# A nanobody against a peptidase M15A domain

The starting design is a nanobody whose CDR loops, helped by framework residues, sit against a helix and a neighboring strand of its target, a peptidase M15A C-terminal domain-containing protein from Eubacteriales. All structures and effects described here come from computation, and none from experiment.

Target: MYQVTKNFNLSDNFKIGEFACHDSKKSVVVDRHLVKKLEELRTACGNKSITITSGYRSKEYNDALIKKGLKASPKSNHMLGCAADIKISGMKPEEVAKKAIEVGFRGIGVYDTFTHVDVRYELVNGVQRAYDYWDMRK

Starting nanobody: QVQLVESGGGLVQPGGRLRLSCAASGFDIRKTLIQWYRQSPGTERELVAAIIISLDFTDYGDSVKGRFTISRDNAKTTVYLEMNSLKPEDTATYYCSARIKRRQYWGRGTQVTVSS

Predicted complex (target, then binder):
């Protein structure tokens, strides 16, 4: 477990603190492929600002969200550091989702106010799964 | 109850064309990843095409790009695979599939045979 004590750059446009768990420990795990794909997404969206509304979630924090009845899965890729919930300035969540799949995100969820993206490396019978997609909008 | 029913397979000559249909029920196909897979005996299932209607997104396997087209009807209950310039290597059982909340659902498949 890594605690963020300095908010250093992971890439040109993303700092490690943006991905920290929203608990008191502010622990962080972040996959470098997630950050690389987020940079590609930013470029594909005309360098618009990307806000990370949720990054890494510790098991304890994720379990607490489930107990409160919030939209969290017990098998969330957020717990692997492979997922981010994002907003992109001036774009609707479905527009973000369309750009995300085009740049190579393969786990994509559309919500009313944000878009979930992840760099899932799930193997099914030894073959990488091509896509996982869901729409949770009302 | 999730249902996927494929139809439109058959025997065609090389260079021919076919249109496969996938009749879907029991879920909202507009919000769902729908895919066509194919499988020849002794091989793993191969992704052929994918559609997400709500995002206006389509994609294809490298071996069928430019020859196959995935689409849907106006009622949004049927997904199609238009197969043009068919080759003997396209011979396979073709499956319609839906990815719903991390679970993969499959139709029974329809046989396509491309033979001289």
């Amino acid at each position: 477990m890594y605690q963020v004590t300095k908010n250093f750059n992971l890439s040109d446009n993303f700092k490690i603190g943006e991905f920290a768990c929203h608990d008191s420990k502010k622990s962080v795990v972040v996959d470098r492929h997630l950050v690389k794909k987020l940079e590609e997404l930013r470029t594909a969206c005309g360098n618009k600002s990307i806000t990370i509304t949720s990054g890494y979630r510790s098991k304890e924090y994720n379990d607490a969200l489930i107990k409160k009845g919030l939209k969290a899965s017990p098998k969330s890729n957020h717990m692997l550091g492979c997922a981010a919930d994002i907003k992109i300035s001036g774009m609707k969540p479905e527009e973000v989702a369309k750009k995300a799949i085009e740049v190579g995100f393969r786990g994509i969820g559309v919500y009313d106010t944000f878009t979930h993206v992840d760099v899932r490396y799930e193997l099914v019978n030894g073959v990488q799964r091509a896509y996982d997609y869901w729409d949770m909008r009302k | 109850q999730v249902q996927l029913v494929e139809s439109g397979g058959g025997l065609v000559q090389p260079g021919g064309r076919l249109r496969l249909s996938c009749a879907a029920s029991g879920f909202d196909i507009r919000k769902t990843l729908i895919q066509w897979y194919r499988q020849s005996p002794g091989t793993e299932r191969e992704l052929v095409a994918a559609i997400i209607i709500s995002l206006d997104f389509t994609d294809y396997g490298d071996s069928v790009k430019g020859r196959f087209t995935i689409s849907r009807d106006n009622a949004k209950t049927t997904v199609y695979l238009e197969m043009n310039s068919l080759k003997p290597e396209d011979t396979a059982t073709y499956y319609c599939s839906a990815r719903i909340k991390r679970r993969q659902y499959w139709g029974r498949g329809t046989q396509v045979t491309v033979s001289s």

Numbering is sequential along each chain and follows no antibody scheme. The binder's L33, A50, I52, L55 and F57 cover a patch formed by the target's E94, A97, I101, Y131 and Y133. Around it, binder Y37 and D59 hydrogen-bond to target R129 and Y131, respectively, and binder R99 forms a salt bridge with target D132.

## CDR2 against the helix

The first round changes S to W at position 54 and L to K at position 55. S54 grazes target Y133, while L55 rests against target E94, A97 and Y133. Together, the replacements are predicted to hurt binding greatly. No reliable bound arrangement emerges. A charge may be unwelcome in the leucine's place, or the tryptophan may be too bulky.

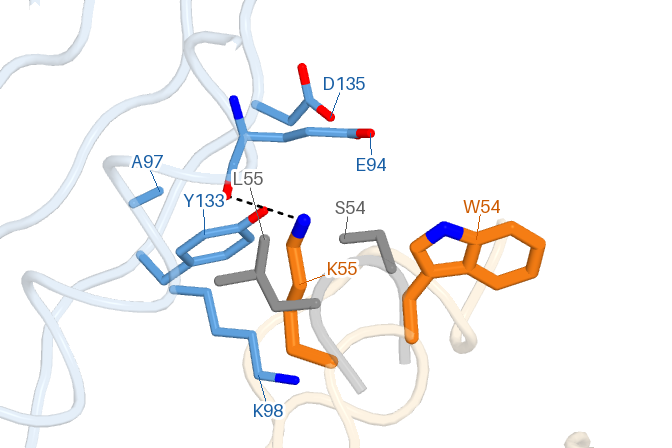
S to W at 54 and L to K at 55 near target E94, A97, K98 and Y133, with old side chains gray, new ones orange and target residues blue. Here and below, any dashes link polar atoms that lie close in one sampled model; the description keeps to bonds found in a majority of the models.

Next come L to D at position 55 and F to G at position 57, where the phenylalanine lies against target I101 and Y131. The modelled effect is strongly unfavorable, and the binder cannot be placed with confidence. Removing both hydrophobic side chains probably strips away too much packing.

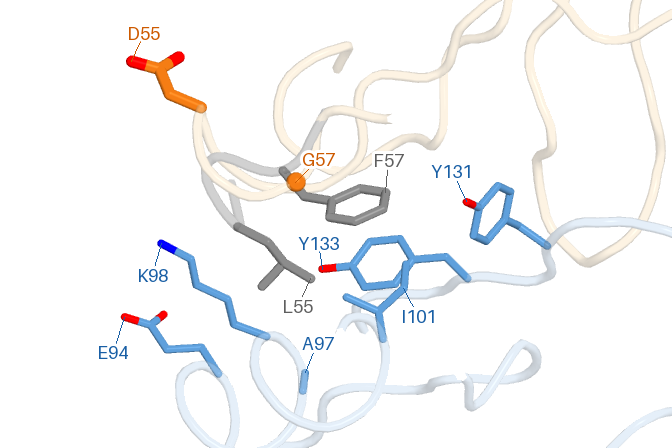
L to D at 55 and F to G at 57, overlaid on the earlier pose, with target E94, A97, I101, Y131 and Y133.

## CDR1, CDR3 and the strand

Round three changes K to R at position 31 and R to K at position 102. K31 contacts target D135, and R102 only brushes target S73, R120 and D132. Predicted affinity improves, and this becomes the running best. R31 forms a salt bridge with target D135 and a hydrogen bond to the backbone of R137, despite that residue's like charge. K102 settles against target W134. Arginine's ability to donate several hydrogen bonds offers a plausible explanation, although neither replacement is isolated.

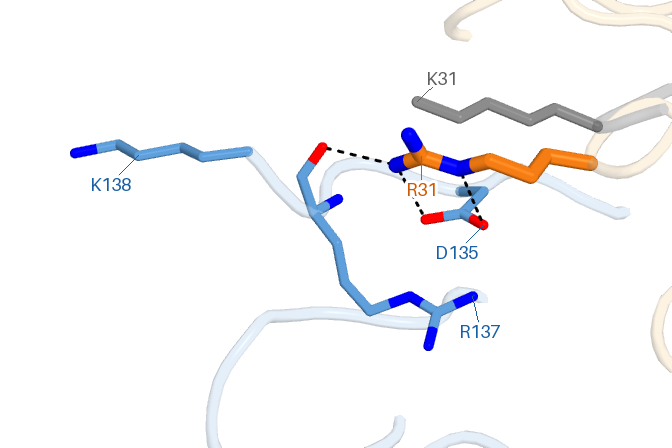
K to R at 31 beside target D135, R137 and K138.

Round four changes R to Y at position 31, the partner of target D135 and R137, and I to L at position 52, which meets target Y133. These likely make the binder much looser than the running best. L52 still meets Y133, but Y31 touches only target K138. The lost salt bridge and hydrogen bond are the probable cost.

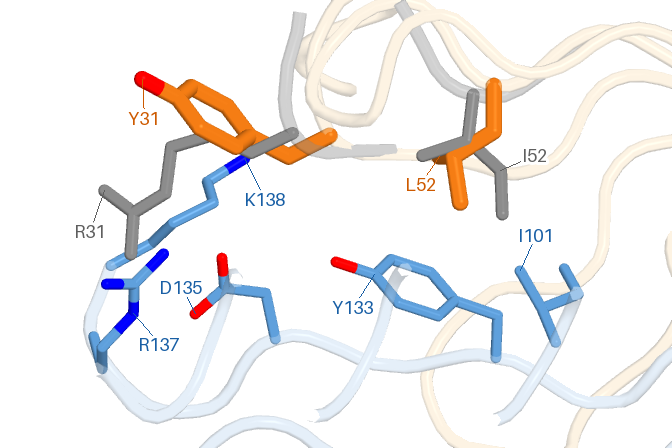
R to Y at 31 and I to L at 52 near target Y133, D135, R137 and K138.

Round five changes R to D at position 30, which has no lasting target contact, and K to R at position 102, against target W134. The pair is computed to neither help nor hurt binding. D30 remains uninvolved. R102 keeps W134 and adds a salt bridge to target D132, perhaps offset by the nearby positive charge of target R120.

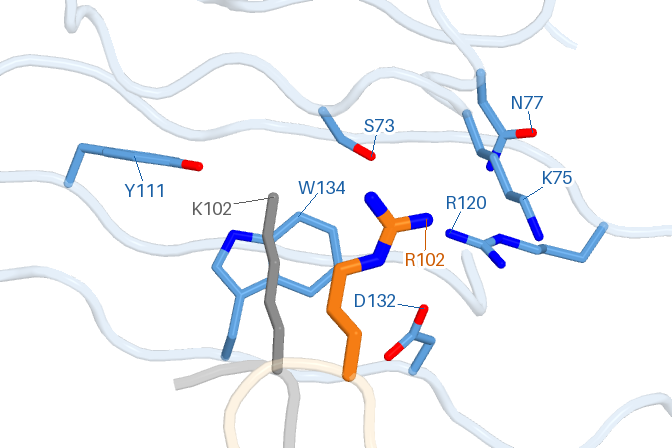
K to R at 102 with target R120, D132 and W134.

Round six repeats K to R at position 102, beside target W134, with T to S at position 32, which makes no regular contact. No appreciable effect is predicted. S32 skims target Y133, and R102 again reaches D132 and W134. Here the bridge brings no benefit even without a close approach to R120, so repulsion is an incomplete explanation.

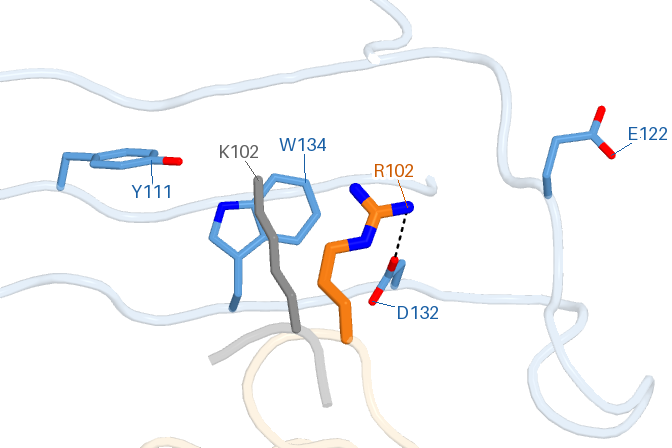
K to R at 102 with target Y111, D132 and W134.

## Around the tyrosine patch

Round seven changes I to E at position 53, which stays clear of the target, and S to L at position 54, which grazes target E94 and Y133. Computed affinity is conserved. E53 finds no partner, L54 just reaches target R137, and binder D59 loses its hydrogen bond to target Y131. Both replaced positions appear peripheral.

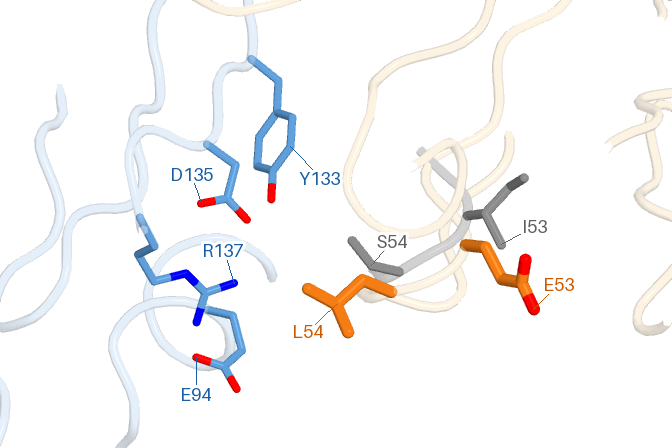
I to E at 53 and S to L at 54 near target E94, Y133 and R137.

Round eight changes L to R at position 55 and F to L at position 57. In the running best, L55 contacts target E94, A97, K98 and Y133, its backbone hydrogen-bonding to K98, while F57 covers target I101 and Y131. The variant is expected to bind far more loosely, and no dependable complex results. Position 57 stays hydrophobic, so suspicion falls on the charge at 55.

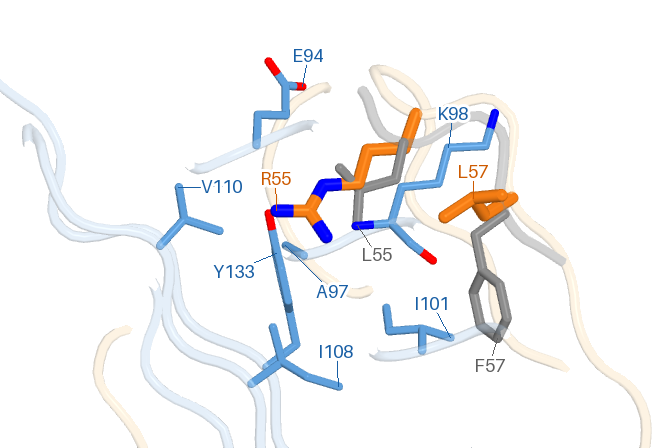
L to R at 55 and F to L at 57, overlaid on the earlier pose, with target E94, K98, I101 and Y133.

Round nine pairs I to V at position 100, which has no persistent contact, with K to R at position 102, against target W134. Modelled binding neither gains nor suffers. V100 stays uninvolved, and R102 retains W134 while approaching target R120. Either basic side chain seems to serve.

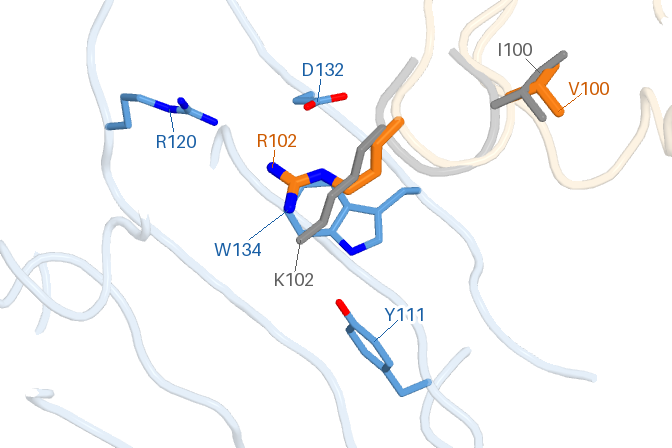
I to V at 100 and K to R at 102 near target R120, D132 and W134.

Round ten changes I to V at position 52 and K to V at position 102, which touch target Y133 and W134, respectively. The predicted effect is negligible. V52 keeps its contact, whereas V102 loses its own. Binder L33 and R99 gain packing with target D132, and A50 with Y131, while D59's hydrogen bond disappears. The W134 contact looks dispensable, which points to R31 as the likelier source of round three's gain.

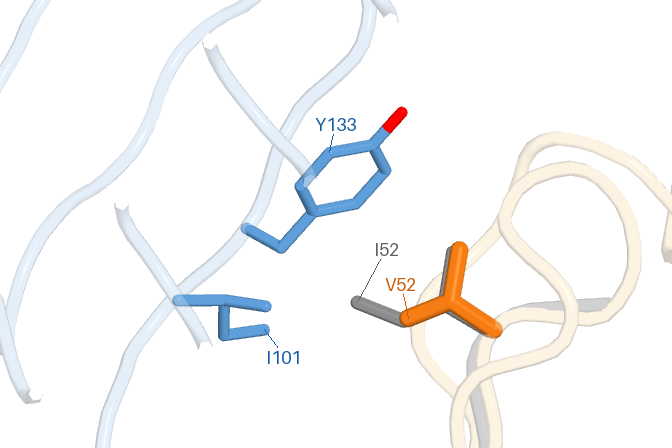
I to V at 52 beside target I101 and Y133.

Round eleven changes F to I at position 57, against target I101 and Y131, and R to H at position 99, which bridges to target D132. Affinity is expected to hold steady. I57 contacts target K98 and I101, and binder D59 lets go of Y131. H99 and L33 both lean on D132, possibly compensating for the lost bridge.

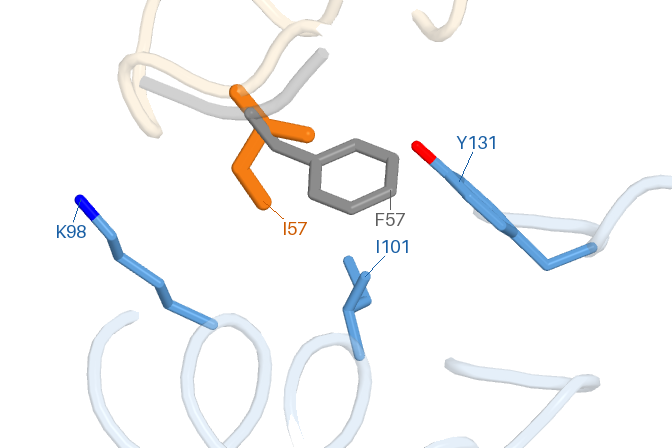
F to I at 57 with target K98, I101 and Y131.

Round twelve changes L to I at position 55, nestled among target E94, A97, K98 and Y133, and K to W at position 102, against target W134. The binder is predicted to be neither tighter nor looser. I55 keeps the leucine's contacts except A97, and W102 keeps W134. A branched hydrocarbon side chain appears sufficient at 55.

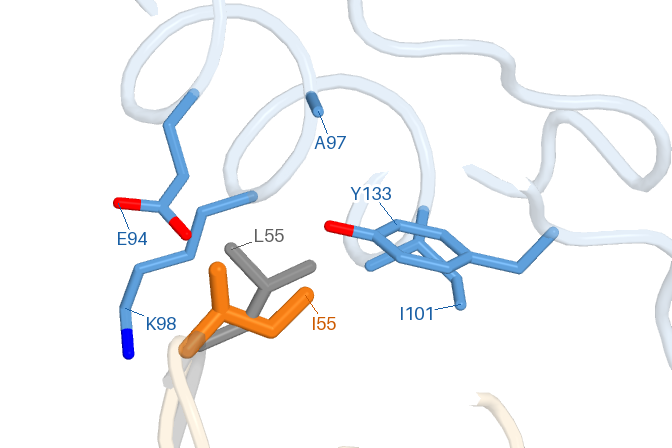
L to I at 55 among target E94, A97, K98 and Y133.

## The acidic strand residues

Round thirteen changes R to N at position 31 and R to S at position 99, the salt-bridge partners of target D135 and D132. Modelled binding suffers. N31 only skims target Y133, D135 and R137, and S99 just reaches Y133. Short, neutral side chains seemingly cannot sustain these interactions. The earlier tolerance of H99 makes position 31 the stronger suspect, without settling the matter.

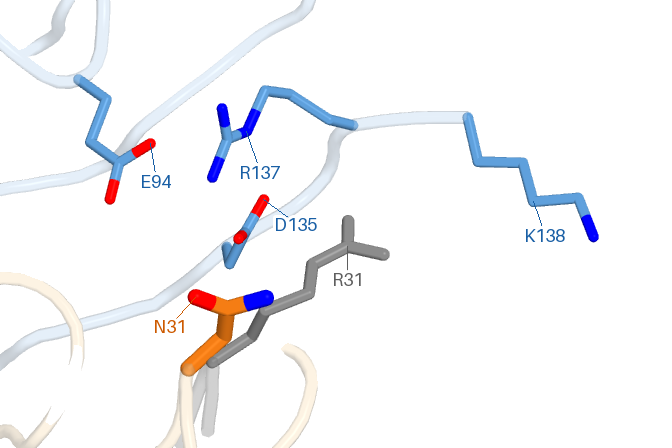
R to N at 31 near target D135, R137 and K138.

## The helix contact and its surroundings

Round fourteen combines L to I at position 55, against target E94, A97, K98 and Y133, with F to H at position 57, against target I101 and Y131. The computed effect is favorable, giving a new running best. I55 retains E94 and K98, and H57 retains I101. Binder D56 gains a backbone hydrogen bond to target K98, while binder K101 leaves target M136. The loop may sit better against the helix, though neither replacement can be credited alone.

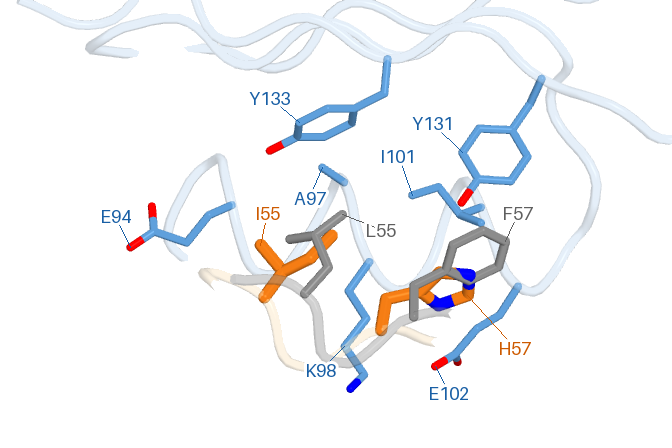
L to I at 55 and F to H at 57 with target E94, K98, I101 and Y131.

Round fifteen changes T to I at position 58 and K to N at position 101, neither of which now holds a target contact. Predicted affinity improves, and both are carried forward. The new residues also stay clear of the target, and binder R99 comes near the like-charged target R129. The contacts do not explain the gain.

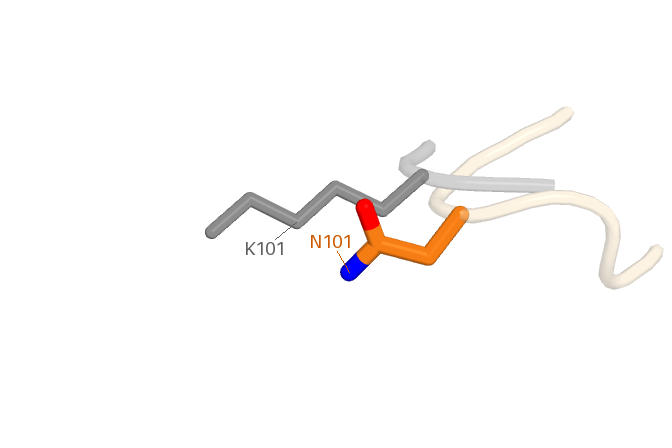
K to N at binder position 101, with no target residue near enough to draw.

Round sixteen changes L to K at position 33, against target Y131 and Y133, and I to H at position 55, against target E94, K98 and Y133. The binder likely becomes far looser than the running best, with no trustworthy placement on the target. Both replacements put polar groups where hydrocarbon meets tyrosine, and either could be responsible.

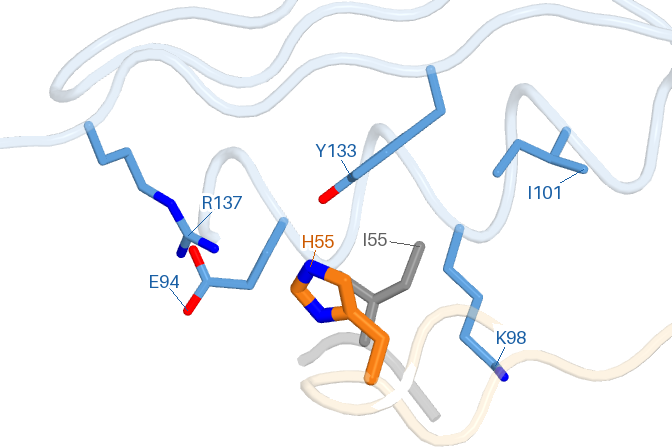
I to H at 55, overlaid on the earlier pose, with target E94, K98 and Y133.

## What the target asks of a binder

The best design overall comes from round fifteen and carries R31, I55, H57, I58, N101 and K102. It has a confidently modelled interface and is predicted to bind far better than the start.

Final nanobody: QVQLVESGGGLVQPGGRLRLSCAASGFDIRRTLIQWYRQSPGTERELVAAIIISIDHIDYGDSVKGRFTISRDNAKTTVYLEMNSLKPEDTATYYCSARINKRQYWGRGTQVTVSS

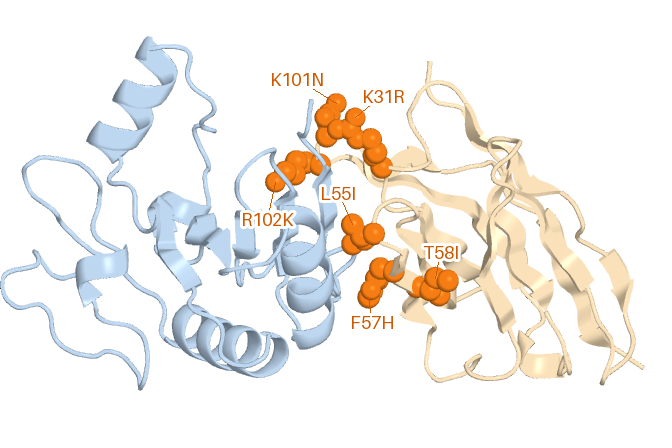
The final complex, with the target pale blue, the binder pale orange and side chains that differ from the start as orange spheres.

The predictions favor arginine at binder position 31, to engage target D135 and the R137 backbone, and aliphatic side chains at 33, 52 and 55, against target Y131, Y133 and the helix. Position 57 needs enough bulk to reach target I101, with histidine in the best design, while the backbone at 55 and 56 hydrogen-bonds to target K98. Arginine or histidine at 99 can meet target D132, and position 102 is permissive.

The predictions argue against tyrosine or asparagine at 31, charged or polar residues at 55, lysine at 33 and glycine at 57. Each appears only alongside another replacement, so the warning is firmest where it recurs, at positions 31 and 55.